Designing a nanobody against PqqD

The target is pyrroloquinoline quinone biosynthesis protein PqqD, from the FCB group: MEKLEYAKGVVFRREPAGGILFNIDTGDLQVTEGVAFGICDMIDSGKNRAEILSELKKHYPEEQGLEQDLDDFIKELKEKGALV

The starting nanobody, numbered sequentially along its chain: EVQLVESGGGLVQPGGSLRLSCAASGRLLLLYAFGWFRQAPGKGRELVASISDDGITTYYPDSVEGRFTISRDNAKRMVYLQMNSLRAEDTAVYYCAAIPSLRSPGEEYYWGQGTQVTVSS

Co-folded model of the target and the binder:
Amino acid sequence: MEKLEYAKGVVFRREPAGGILFNIDTGDLQVTEGVAFGICDMIDSGKNRAEILSELKKHYPEEQGLEQDLDDFIKELKEKGALV
Amino acid sequence: EVQLVESGGGLVQPGGSLRLSCAASGRLLLLYAFGWFRQAPGKGRELVASISDDGITTYYPDSVEGRFTISRDNAKRMVYLQMNSLRAEDTAVYYCAAIPSLRSPGEEYYWGQGTQVTVSS
């Protein structure tokens, strides 16, 4: 099971309309909503990749390609410096 | 990275209908919201429809509400704009935009090259 952790200094904050990823060391700010919010929220709650994929399949059972979507999103978070 | 190609534009009479299509390539669509924008000569781009990444929420400005309908088909990698009851003021280049659900404030969207819609007698 692949573990997912926010990088040092990155804080996820829940807002009424979605979420914010904020790096307290650099000041970088990312906003999230929709599916992206859900993934970030699950990472913050300590879920690993397999658990997140399972939840996505439960909520979006008709959607194809959820595994690739999740992997693409994880890659983007790493490229933006939010995940280790 | 997502690349967008619009199609379906053309010349249509007032009161007519067109359906615009936006083919997305590259990454899968679930993590993007989409919008249709239009730009008339000498004007800025104006949002005319948007649809959330999960497809549940749509938005239309008053100028097109009731006449335009956005939809998405993630399996086919398509976003559509159904335009009914077209008027001369709807004449513009129409752009599809992909809006990342994770973004910096002020981050540019991904844009297609546009498709011309002309409403004329």

All structures and shifts in binding here are computed, not measured.

The first design makes the changes L28→H/L31→N/P105→I. In the binder's CDR1, L28 rests against target G65 and D69, and L31 against V35, D69 and F73. In CDR3, P105 touches target L29. Which way does affinity move?

Prediction: downward, so the starting sequence remains the incumbent, the best so far. H28 hydrogen-bonds to the backbone of target D72 and I105 still touches L29, but N31 keeps only F73. A polar amide is probably a poor substitute for leucine on this hydrophobic patch.

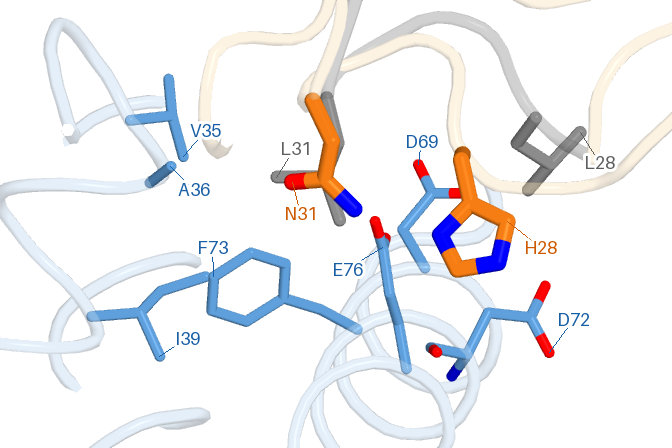
L31→N and L28→H near target V35, D69, D72 and F73, with old side chains gray, new ones orange and target residues blue. Throughout, dashed lines are the polar contacts of just the one model drawn; the text goes by what most predictions agree on, which may be fewer bonds.

In CDR3, R103 forms a salt bridge with target E33 and meets V31 through both packing and a backbone hydrogen bond. S104 hydrogen-bonds to target Q30. True or false: with R103→Q/S104→P, the binder falls short of the incumbent?

Prediction: true, it binds less well. Q103 retains only the backbone bond, P104 merely leans on Q30, and binder L102 loses target T32 and L77. Giving up two polar interactions plausibly contributes.

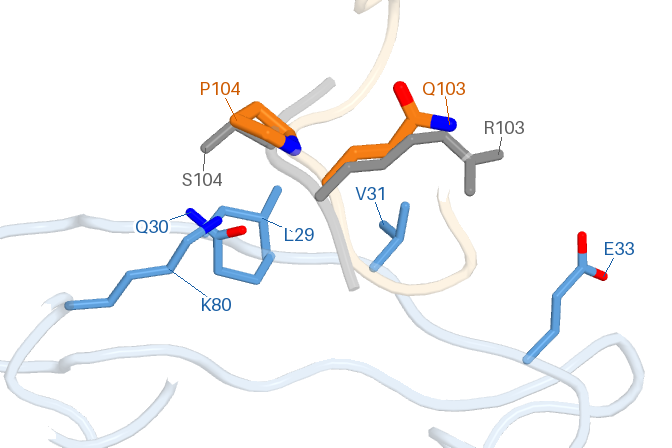
R103→Q and S104→P beside target Q30, V31 and E33.

In CDR2, D53 sits against target G34 and V35, hydrogen-bonding to the V35 backbone, while D54 touches Y60. In CDR3, L102 nestles among target Q30, T32, F73, E76 and L77. Is D53→T/D54→P/L102→I a stronger or weaker binder?

Prediction: weaker. T53 only grazes the target, P54 keeps Y60, and I102 trades E76 and L77 for A36. The lost backbone bond is a suspect, since aspartate's carboxylate is well suited to accepting one.

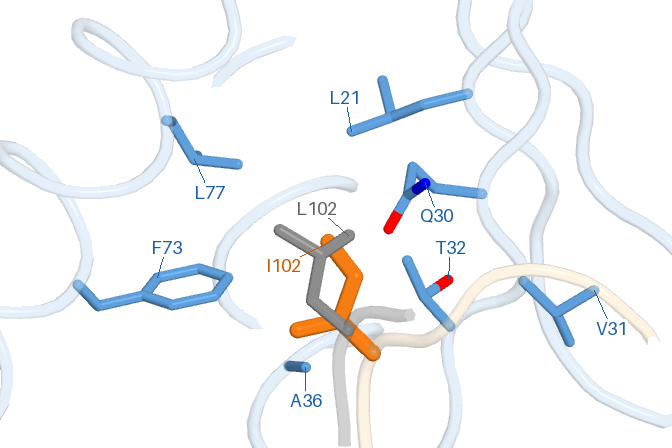
L102→I among target Q30, T32, A36, F73 and L77.

CDR1's L30 lies against target V35 and E63, and D54 against Y60. Might L30→H/D54→I bind more poorly?

Prediction: yes, poorer binding is expected. H30 leaves its old partners and hydrogen-bonds to target D69 and the Q64 backbone, while I54 touches V35 and Y60. The new bonds may not repay the loss of leucine's packing.

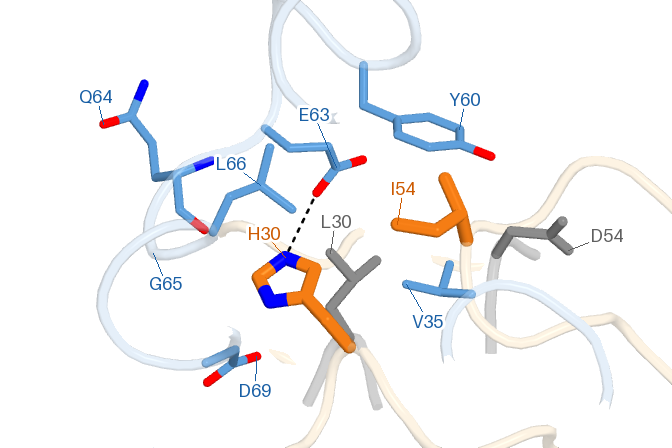
L30→H and D54→I near target V35, Y60, Q64 and D69.

CDR3's S101 shares a backbone hydrogen bond with target E33, and P105 touches L29. What happens to affinity with S101→G/P105→F?

Prediction: it holds steady, and the incumbent stays. G101 preserves the bond, which needs no side chain, and F105 makes its own backbone bond with target L29.

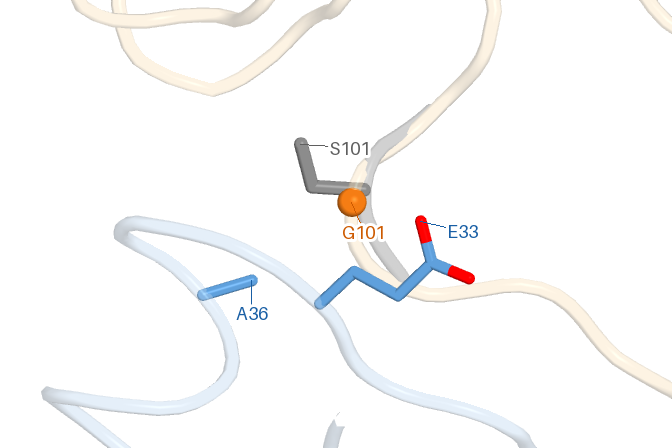
S101→G beside target E33 and A36.

The next design is L28→Y/L102→E/R103→I. It replaces the leucine on target G65 and D69, the leucine beside F73 and L77, and the arginine paired with E33. In which direction does affinity shift?

Prediction: sharply downward. The model cannot place this binder with confidence, so its contacts are unknown. Plausibly, glutamate is unwelcome in a partly hydrophobic site beside target E76, and isoleucine cannot replace the salt bridge.

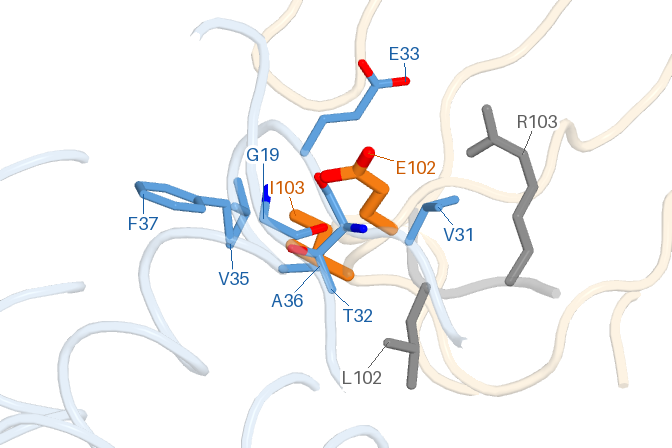
L102→E and R103→I laid onto the earlier design's pose, near target V31, T32 and E33.

L28→Y/L102→I revisits the same two leucines, one by target D69 and one by F73 and L77. True or false: this design binds less well than the incumbent?

Prediction: false, it binds about as well and is not adopted. Y28 touches target D69, and I102 holds Q30, T32 and F73. This suggests that the earlier losses involving these changes owed more to their companions in CDR2 and CDR3.

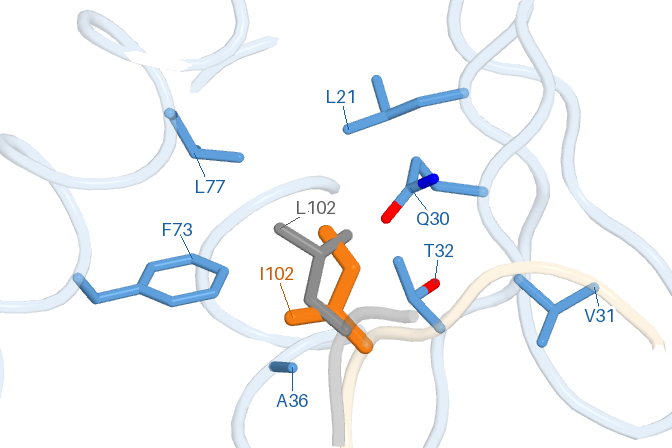
L102→I near target Q30, T32, F73 and L77.

CDR1's A33 has no consistent contact, while L102 has five target neighbors, from Q30 to L77. Is A33→K/L102→M stronger or weaker?

Prediction: stronger, and it becomes the incumbent. K33 forms a salt bridge with target E33. M102 keeps all of leucine's partners and adds K80, though binder R103 stops packing against V31. Either the added charge pair or methionine's flexible reach could explain the gain.

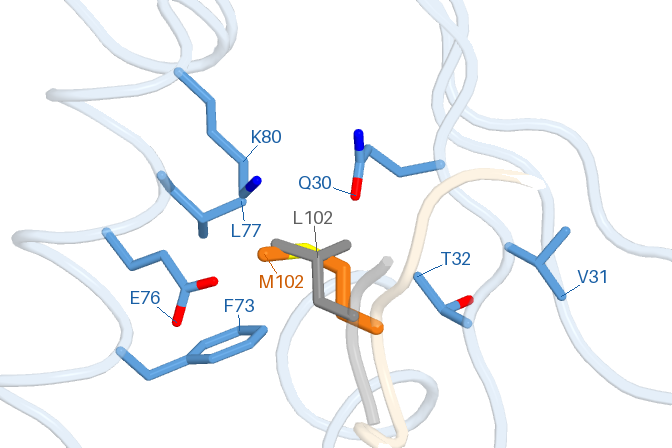
L102→M among target Q30, T32, F73, E76, L77 and K80.

L30 still sits by target V35 and E63, and S104 bonds to Q30. Should we expect poorer binding from L30→W/S104→L?

Prediction: yes, much poorer, with no reliable bound arrangement emerging. Tryptophan may be too bulky here, and leucine has no hydroxyl to offer target Q30.

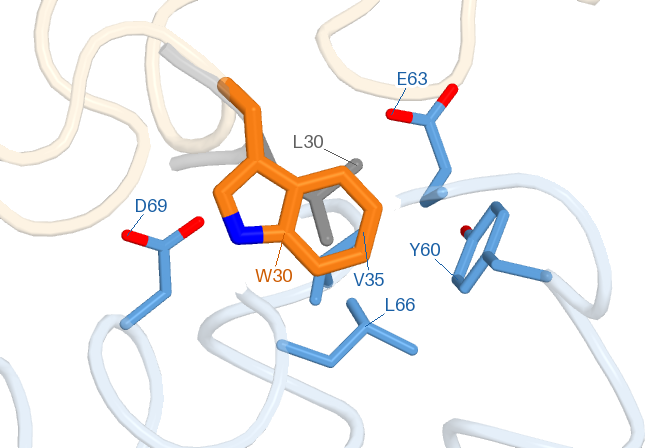
L30→W near target V35, Y60, E63, L66 and D69.

CDR1's Y32 and CDR3's I99 make no lasting contact, while S104 has its bond to target Q30. How does affinity respond to Y32→L/I99→V/S104→T?

Prediction: it rises, and all three changes carry forward. T104 keeps the hydrogen bond, L32 and V99 remain unengaged, and binder R103 packs against target V31 again. The contacts explain little, though the loops may be better shaped.

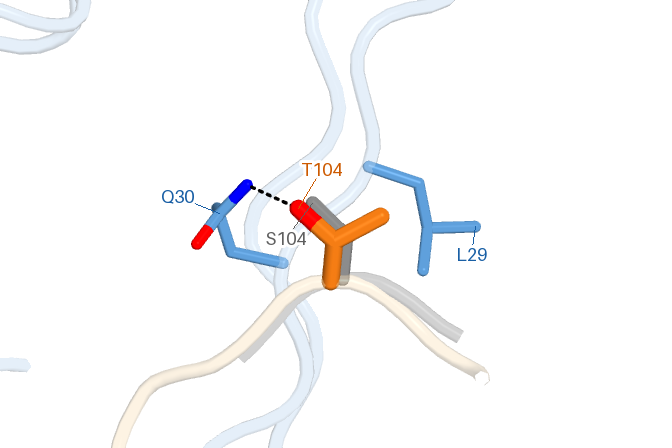
S104→T beside target L29 and Q30.

L31 now touches target V35, A36 and F73, and D53 holds the V35 backbone. Which way does L31→N/D53→W push affinity?

Prediction: steeply downward. The binder shifts position, N31 loses steady contact, and W53 lands on target Y60 and E63. Binder K33 also loses its salt bridge. The original leucine and aspartate probably help seat the binder around V35.

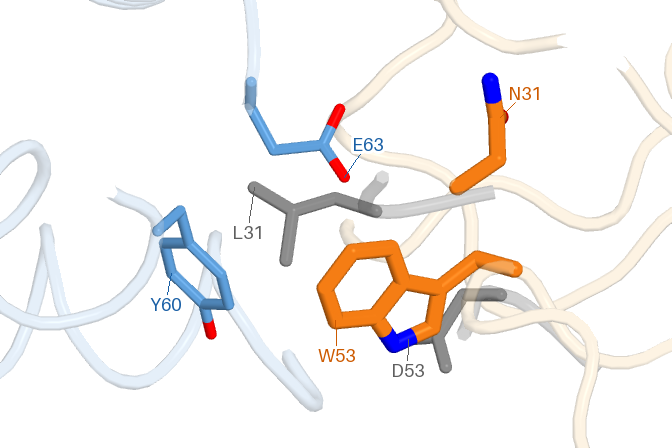
D53→W and L31→N near target Y60 and E63, with the old binder laid onto the new pose.

L28 currently rests on target Q68 and D69, while CDR3's P100 has no regular partner. True or false: L28→G/P100→D weakens binding?

Prediction: false, it binds better and takes over as incumbent. G28 just brushes target D69, D100 finds no partner, and binder L30 gains target L66. Removing a side chain may let CDR1 settle closer, but neither change is tested alone.

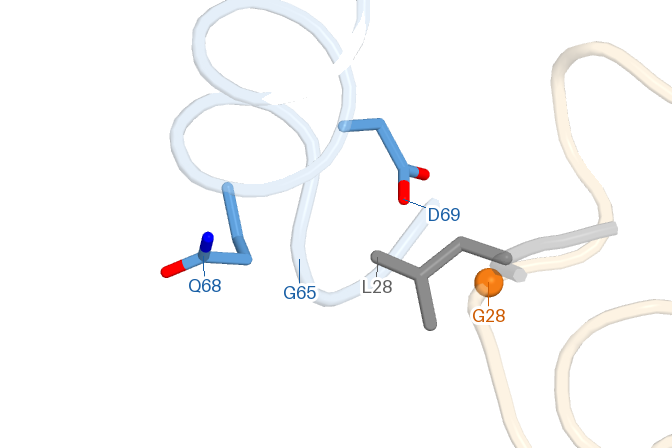
L28→G near target G65, Q68 and D69.

S101 keeps its backbone bond to target E33, and P105 covers L29 and V31. Is S101→A/P105→E stronger or weaker?

Prediction: far weaker. A101 loses the bond and E105 has no stable contact. Binder M102 lets go of target E76 and K80, T104 loses Q30, and D100 sits near the like-charged E76. A charge on the hydrophobic L29 patch may unseat CDR3, though alanine could share the blame.

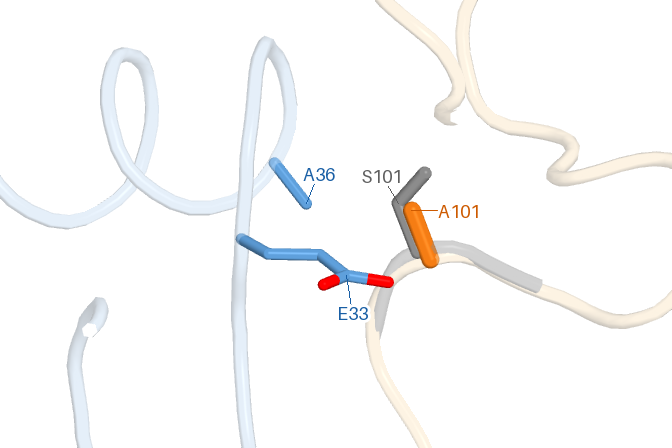
S101→A beside target E33 and A36.

CDR2's T57 and T58 have no persistent contact with the target. Might T57→S/T58→R bind more poorly?

Prediction: no, binding should be similar, and the incumbent stands. Neither new residue engages the target, which likely explains the indifference.

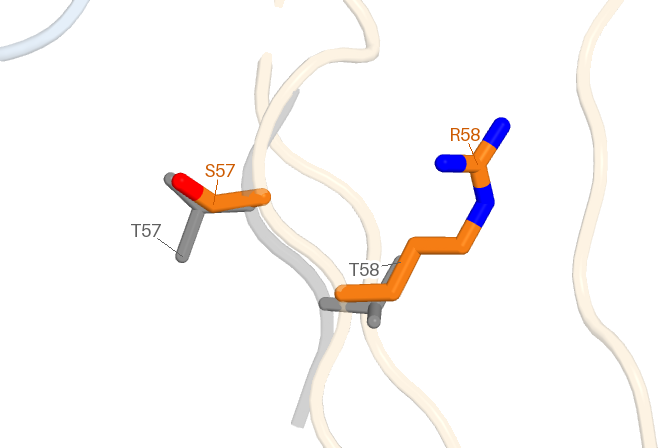
T57→S and T58→R, with no target residue close enough to draw.

G28 skims target D69, while R103 holds V31 and pairs with E33. What does G28→M/R103→Y do to affinity?

Prediction: it falls steeply. Y103 keeps V31 but swaps the salt bridge for a hydrogen bond. M28 touches target D69 and D72, while binder L30 loses L66 and D69. Both the missing charge and the disturbed CDR1 packing may matter.

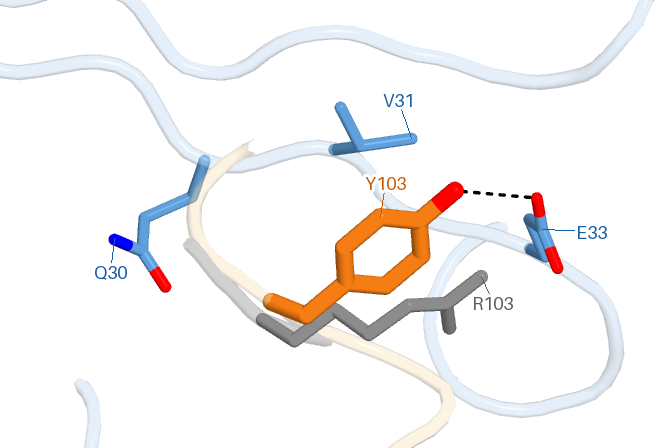
R103→Y beside target Q30, V31 and E33.

L30 contacts target V35, E63, L66 and D69, D53 bonds to the V35 backbone, and P105 covers L29 and V31. Where does L30→I/D53→I/P105→H send affinity?

Prediction: far downward, with no trustworthy placement on the target. I53 cannot make aspartate's hydrogen bond, a plausible cause, although the three changes cannot be separated.

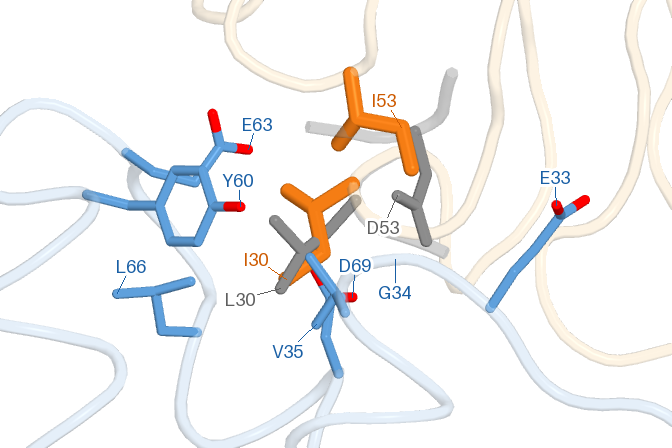
L30→I and D53→I near target G34, V35, E63 and L66.

The best design overall carries L28→G/Y32→L/A33→K/I99→V/P100→D/L102→M/S104→T. It has a confidently modelled interface and is predicted to bind far better than the start.

Its sequence: EVQLVESGGGLVQPGGSLRLSCAASGRGLLLLKFGWFRQAPGKGRELVASISDDGITTYYPDSVEGRFTISRDNAKRMVYLQMNSLRAEDTAVYYCAAVDSMRTPGEEYYWGQGTQVTVSS

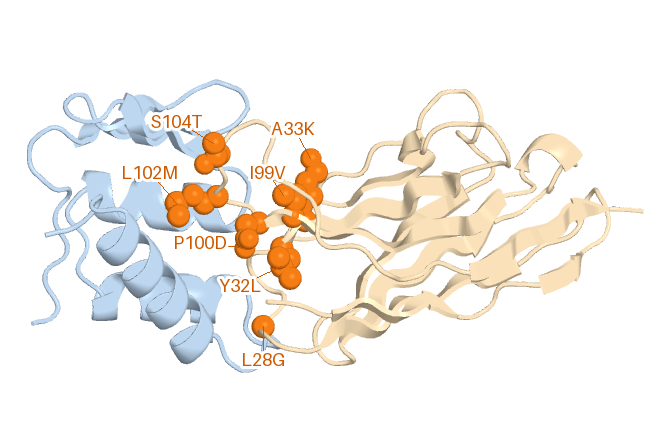
The whole final complex, with the target pale blue, the binder pale orange and side chains that differ from the start as orange spheres.

For this target, the predictions favor leucines at binder positions 30 and 31, covering the helical surface around target V35, L66 and F73. They favor aspartate at 53 for the V35 backbone, and positive charges at 33 and 103 for target E33. At the rim, binder D54 touches target Y60 and framework N74 hydrogen-bonds to E63.

In CDR3, the favored arrangement has backbone bonds from 101 and 103 to target E33 and V31, a hydrophobic residue such as methionine at 102, a small hydroxyl side chain at 104 for Q30, and a nonpolar residue at 105 by L29. Position 28 needs no side chain, and 57 and 58 appear tolerant.

Because changes came in groups, the warnings are inferences. The predictions argue against polar or bulky replacements for L30 and L31, acids at 102 or 105, and giving up D53, R103 or the hydroxyl at 104.